A proline sits in the middle of a surface loop on a bacterial L-dopachrome isomerase, with a lysine on one side and a glutamate on the other. That loop and the helix leading into it formed the core of the site for a designed nanobody. Every structure and binding effect here, however believable, was computed and not measured.

The target: MPYVHIQTNATVSEQARERLLAQASRIAAETIGKPESYVMVGLSQAAMRMGGKSGPAAFCDVRSIGGLGAKVNAALSEKLCGLLEETLAVPADRVFLTFTEVAADRWGWNRGTFG

The starting nanobody: QVQLQESGGGLVQAGGSLRLSCTVSGRLGSNDVLGWFRQAAGKGREFVAAMDVGSDSTYHTDSVKGRFTISKDSAKNTMYLQMNSLKPEDTAVYYCAHLLPGGHIYDPSYYGNWGQGTQVTVSS

Predicted complex (target, then binder):
Amino acid sequence: MPYVHIQTNATVSEQARERLLAQASRIAAETIGKPESYVMVGLSQAAMRMGGKSGPAAFCDVRSIGGLGAKVNAALSEKLCGLLEETLAVPADRVFLTFTEVAADRWGWNRGTFG
Amino acid sequence: QVQLQESGGGLVQAGGSLRLSCTVSGRLGSNDVLGWFRQAAGKGREFVAAMDVGSDSTYHTDSVKGRFTISKDSAKNTMYLQMNSLKPEDTAVYYCAHLLPGGHIYDPSYYGNWGQGTQVTVSS
């Protein structure tokens, strides 16, 4: 069960938002190896500063019930950076990502947990 | 209990095509993921392709990408694997299986309700 939260200070058009949400969902499902039916993607706009400077930036918080090994994380970084550059013109060197595995009994859904 | 049965295997020359079927004893639901695995002689089961019924998303191992297509017919509770441009290295017993809740699509240890298997033999 992956969750990807994208924060950015870039301007997001309605068309870019739809493409970003849809493609980030597919990237997470395929790269982590989880059913897309259990993938969630969120997008937030925020004021951001990176390296002491303004300008386009993004932060990706990736969580999953397992499947976040080093090879997968590198592939997620590559693909999510590419997507952000294509859709929002955020340079890849202004994207930070974190990858957090979550135990099944700590992931709630449908009034229960997966544990 | 969900039961799966494969059919459609056989002998084919390299470059040929086959279509495998996986028929589900129950109804395919929006929470179901069905996978195709294959096992060559003396080897473990390897992931080939899968379909998430709820999202219609499909997954393929790199070596079959562009050659194999997975689809479903929900009215018949059947998943298909169309195999084109077959190569001798595609020779194996092909199994379908149901992904366990919370499982990993590419890992056979997260699948259950395995079918009996269908032999695919690709001659050179």

Residues are numbered sequentially along each chain, without an antibody numbering scheme. The binder's CDR2 lay against target R26, A29 and E30 in the helix and K34 through S37 in the loop, while CDR3 covered target G33, K34 and the proline, P35. Each mutant was built from the current lead, the best design up to that point, and compared with it.

## Mutant 1: N31F

The binder's N31, in CDR1, only grazed target Y38. With N31F, binding was predicted to be looser than in the starting design. The phenylalanine packed on target M1, Y38 and W109, and binder S30 gained a backbone hydrogen bond to target S37. These added contacts don't explain the decline.

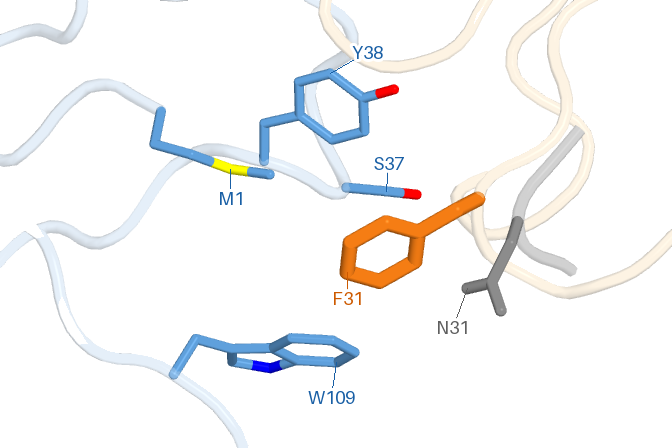
N31F near target M1, S37, Y38 and W109, with the old side chain gray, the new one orange and the target blue. Only one of the repeated predictions is pictured each time, with dashes for its possible hydrogen bonds; the text counts only contacts that most of the models share.

## Mutant 2: N31G, S57L, I105P, Y106W

Besides N31, these swaps replaced S57, which hydrogen-bonded to target R26 and E36, and two CDR3 residues. I105 paired its backbone with target G33, and Y106 bonded to the backbone of target E30. The mutant was predicted to bind far worse, and no reliable complex emerged. Proline lacks a backbone NH and could have disrupted the G33 pairing, though any of the swaps may have contributed.

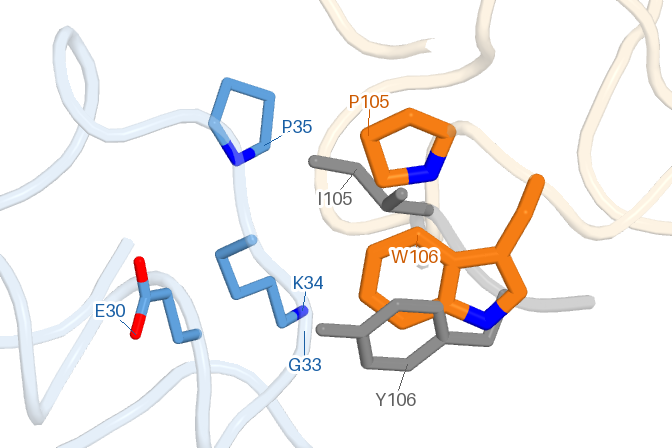
I105P and Y106W beside target E30, G33, K34 and P35.

## Mutant 3: D52T

D52, in CDR2, packed on target P35 and hydrogen-bonded to the backbone of E36 and S37, as well as the S37 side chain. D52T was a large predicted regression, with no trustworthy pose. A carboxylate can accept several hydrogen bonds at once, which threonine's lone hydroxyl presumably could not match.

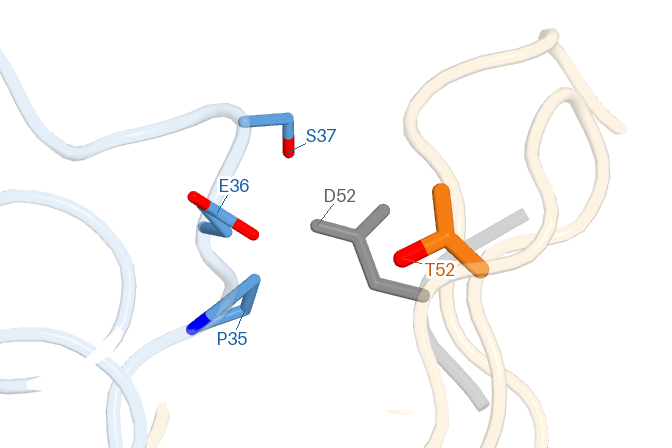
D52T beside target P35, E36 and S37.

## Mutant 4: G54T

G54, also in CDR2, brushed target S37. G54T was predicted to bind on par with the current lead and was not kept. The threonine packed on S37, apparently fitting without adding much.

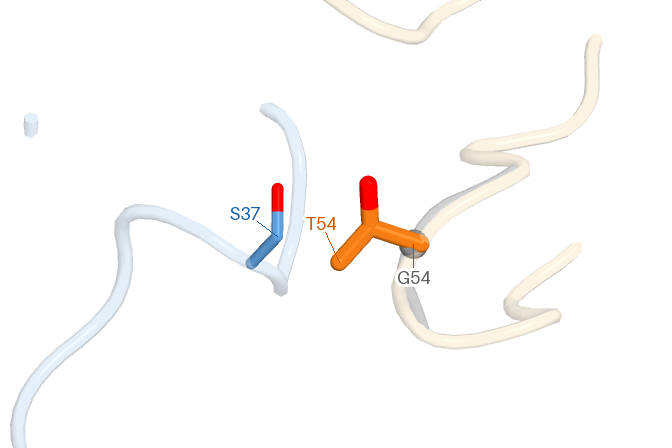
G54T next to target S37.

## Mutant 5: S57N

S57 offered its small hydroxyl to target R26 and E36. The S57N mutant was expected to bind much worse, and its placement was uncertain. Asparagine can also hydrogen-bond, but its amide may have been poorly shaped for this spot.

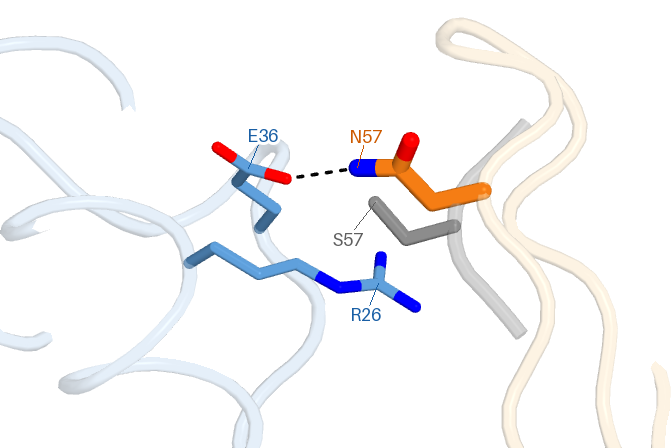
S57N with target R26 and E36.

## Mutant 6: N31I, Y59H, G103Q, I105F

N31 and G103 had only glancing contacts, whereas I105 packed on target G33, K34 and P35. Y59 packed on target A29 and E30 and bonded to the backbone of K34 and E36. Together the swaps brought a steep predicted decline and no dependable pose. Shortening Y59 or enlarging I105 might have been responsible, but neither was isolated.

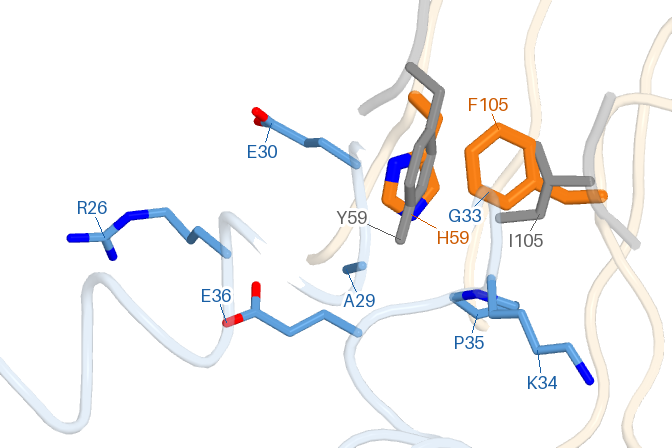
I105F and Y59H along target A29, E30 and G33 through E36.

## Mutant 7: Y59V

The binder's Y59 bridged the target's helix and loop. With Y59V, computed binding was far looser, and the complex could not be modelled with confidence. Valine has neither the reach nor the hydroxyl of tyrosine, so the bridge was probably lost.

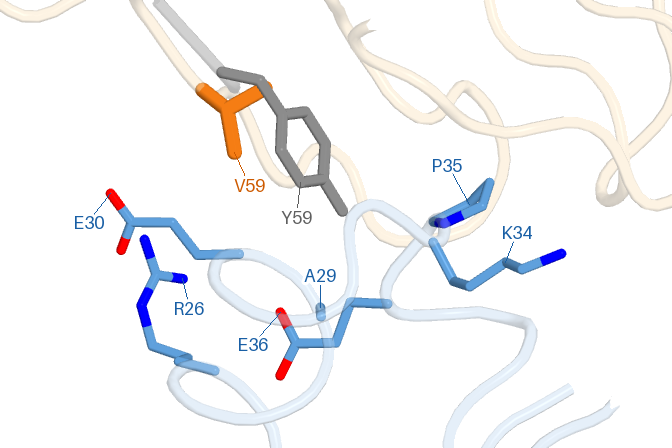
Y59V near target A29, E30, K34 and E36.

## Mutant 8: D52F

D52 held the target's E36–S37 stretch through hydrogen bonds. D52F was predicted to bind far worse, leaving no convincing pose. A phenyl ring cannot replace those bonds and may also have crowded the loop.

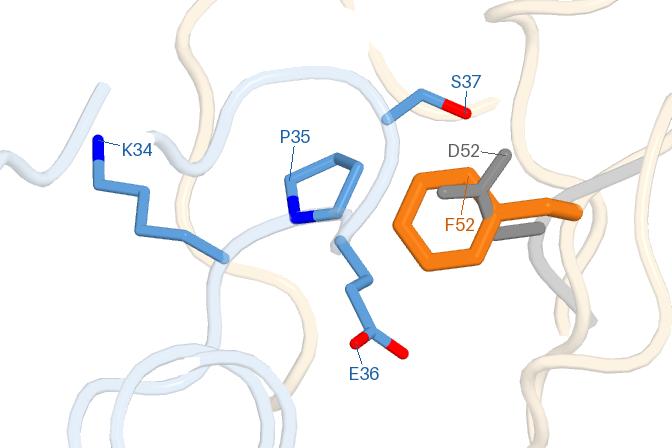
D52F, laid onto the earlier design's pose, with target K34 through S37.

## Mutant 9: T58Q, H104D, I105Y, Y106R

T58 bonded through its backbone to target R26, H104 packed on target K34 and G66, and I105 and Y106 both lay on target G33. Replacing all four was a large predicted step back, without a credible complex. Rewriting three consecutive CDR3 residues may have spoiled that loop's fit, though no single swap could be blamed.

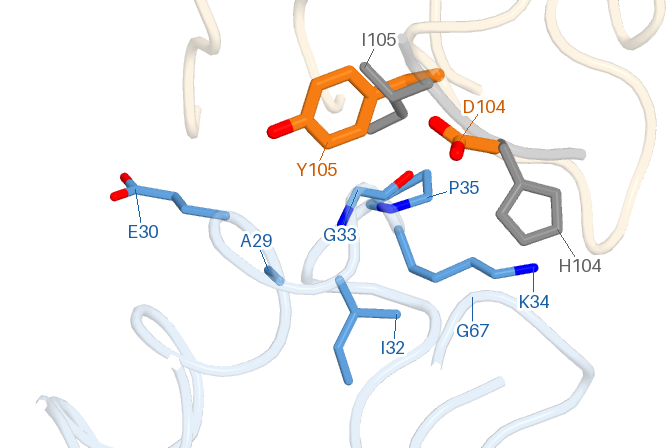
I105Y and H104D near target G33, K34, P35 and G67.

## Mutant 10: I105V

I105 combined its backbone bond to target G33 with packing on G33, K34 and P35. I105V was predicted to bind more tightly and became the current lead. Valine kept all the same contacts, so they don't account for the gain. A branched side chain one carbon smaller may simply have sat more comfortably.

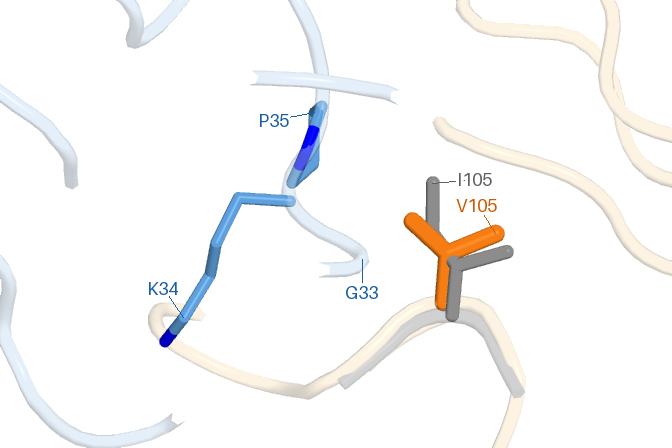
I105V against target G33, K34 and P35.

## Mutant 11: H104Y

H104, in CDR3, rested on target K34 and G66. The H104Y mutant was expected to bind better, and the swap was carried forward. Tyrosine packed on target K34 and G67 and hydrogen-bonded to the G67 backbone. Its longer reach plausibly let it use backbone that the glycines left exposed.

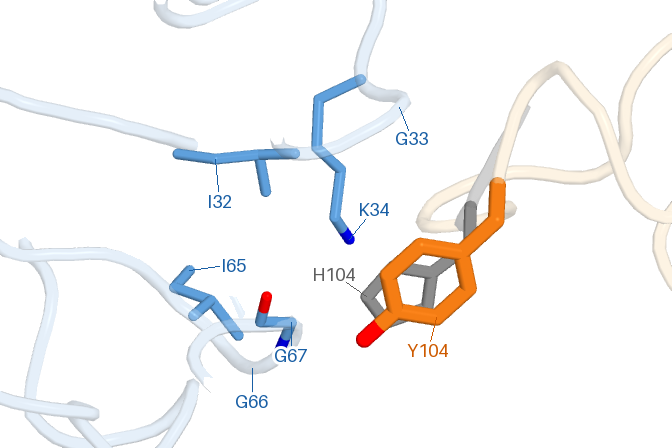
H104Y between target K34 and I65 through G67.

## Mutant 12: N31F, S55T, S57L, G102L

In the current lead, N31 grazed target Y38, S55 packed on target E36 and S37, and S57 now only packed on E36. G102 made a backbone bond to target K34. The combination was a predicted improvement, and all four swaps were kept.

F31 packed on target S37, Y38 and W109, and T55 added a hydrogen bond to target E36. L57 lay on target R26, E30 and E36, charged residues whose carbon stems can offer a greasy surface. L102 kept the backbone bond and reached target M1 and F114. Binder S30 also bonded to target S37, while binder V105 lost touch with P35.

Broader hydrophobic packing may explain the gain, but no one swap earned the credit. N31F had been unfavorable alone, so it either depended on its new context or was carried by the others.

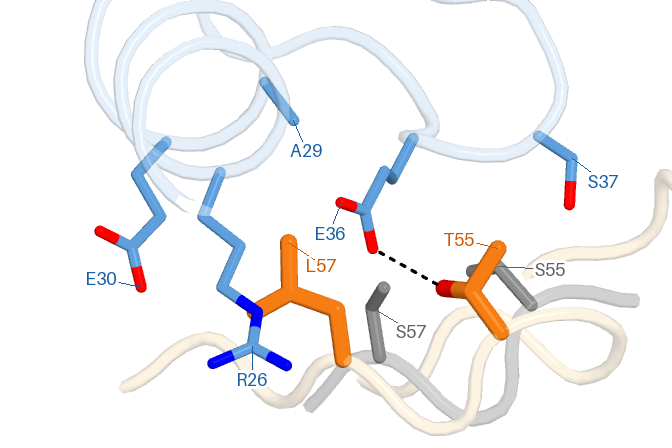
S57L and S55T near target R26, E30, E36 and S37.

## Mutant 13: L57K

L57 spanned target R26, E30 and E36. With L57K, predicted binding was far looser than in the current lead. Lysine touched only E36, and binder D52 and T55 each lost a hydrogen bond to that residue. Extra packing by binder F31 and L102 did not compensate. Despite the nearby glutamates, a positive charge seemed unwelcome, perhaps because of target R26.

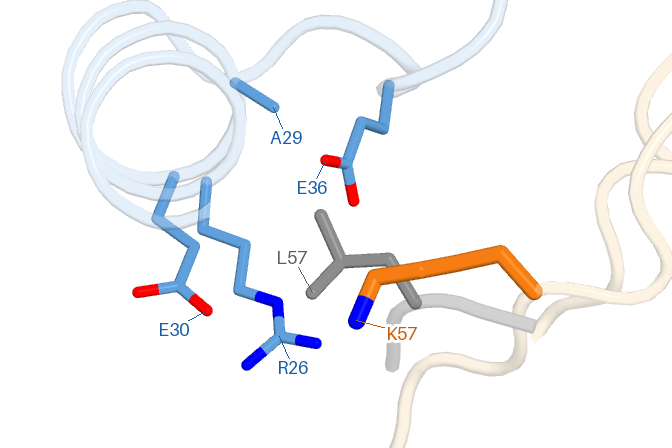
L57K among target R26, A29, E30 and E36.

## Mutant 14: D52T, G54Q, T55S, L102Y

D52 and T55 hydrogen-bonded to the target's E36–S37 stretch, G54 skimmed S37, and L102 packed on target M1 and F114. This mutant was expected to bind much worse and had no reliable pose. D52T had been damaging alone and may have been enough here, which left the other swaps hard to judge.

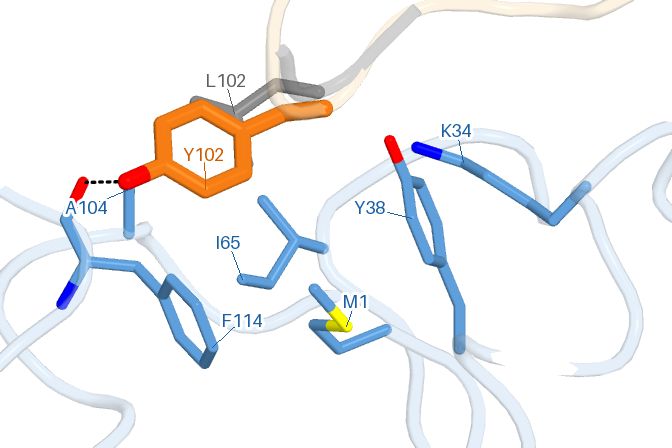
L102Y near target M1, K34, Y38 and F114.

## Mutant 15: T55P

T55 packed on target E36 and S37 and hydrogen-bonded to E36. T55P was a large predicted regression. Proline kept the packing but lost the bond, and binder D52 and S30 lost their bonds to target S37. The rigid ring may have reshaped CDR2 enough to disturb its neighbors.

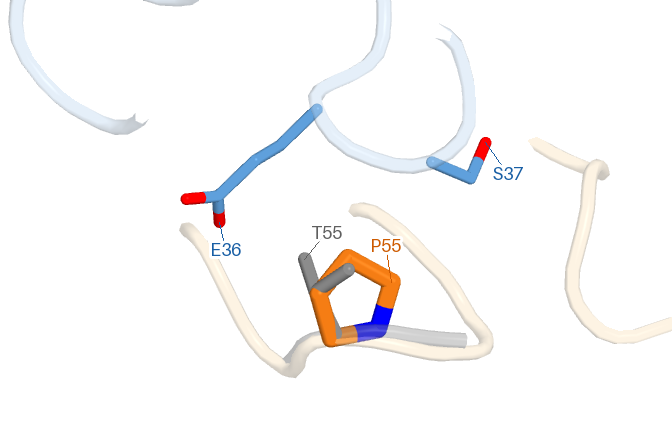
T55P beside target E36 and S37.

## Mutant 16: D52V

D52 still bonded to target S37 and the E36 backbone. With D52V, binding was computed to be far looser, with no believable pose. Threonine, phenylalanine and valine had now all fared badly here, pointing to a need for the carboxylate.

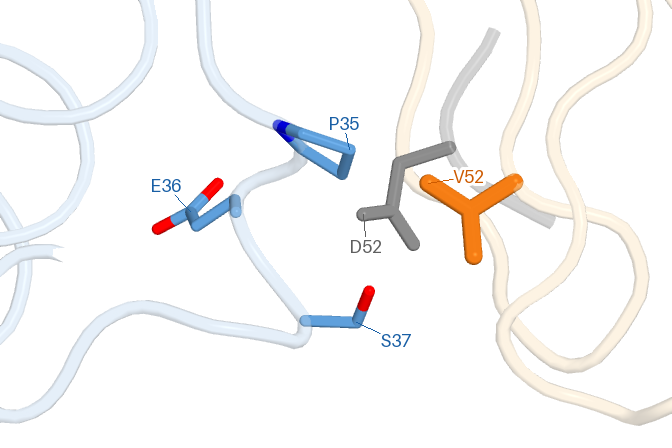
D52V by target P35, E36 and S37.

## Mutant 17: Y59L

Y59 still linked target A29 and E30 to the K34 and E36 backbone. The Y59L mutant was predicted to bind worse. Leucine packed only on E30 and made neither hydrogen bond, while binder L57 lost its own contact with E30. As with valine, a purely hydrophobic side chain seemed unable to tie helix to loop.

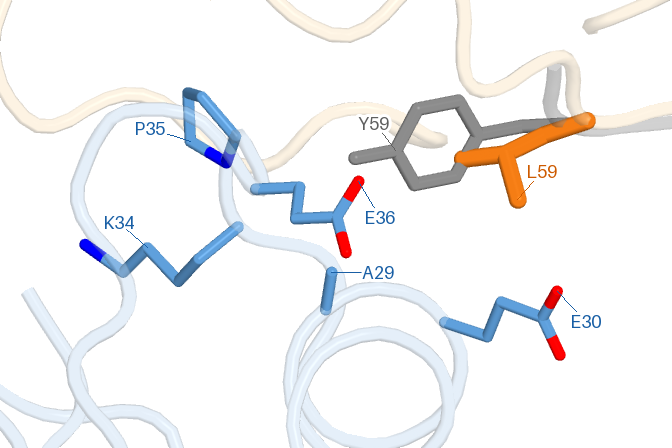
Y59L near target A29, E30, K34 and E36.

## The final design

The best design was mutant 12, carrying N31F, S55T, S57L, G102L, H104Y and I105V. It was predicted to bind far better than the start, with a confidently modelled interface.

Its sequence: QVQLQESGGGLVQAGGSLRLSCTVSGRLGSFDVLGWFRQAAGKGREFVAAMDVGTDLTYHTDSVKGRFTISKDSAKNTMYLQMNSLKPEDTAVYYCAHLLPLGYVYDPSYYGNWGQGTQVTVSS

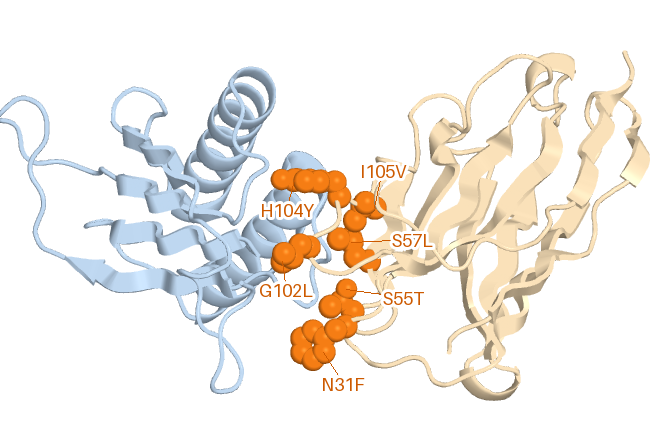
The final complex, with the target pale blue, the binder pale orange and the side chains that differ from the start as orange spheres.

## What this target wants

The predictions favor a binder that hydrogen-bonds to the target's exposed backbone. That means aspartate at binder position 52 for target E36 and S37, tyrosine at 59 to bridge helix and loop, and tyrosine at 104 to reach target G67. Position 105 favors a compact valine, with its backbone paired to target G33. Binder Y106 bonded to target E30, and binder V33 and L99 covered P35, though none of these was tested alone.

Around that core, the predictions favor F31, T55, L57 and L102 as a set, mostly supplying hydrophobic packing. They argue against replacing D52, trading Y59 for an aliphatic residue, or putting proline at 55 or lysine or asparagine at 57. Added contact alone, as at 31 and 54, did not improve predicted binding.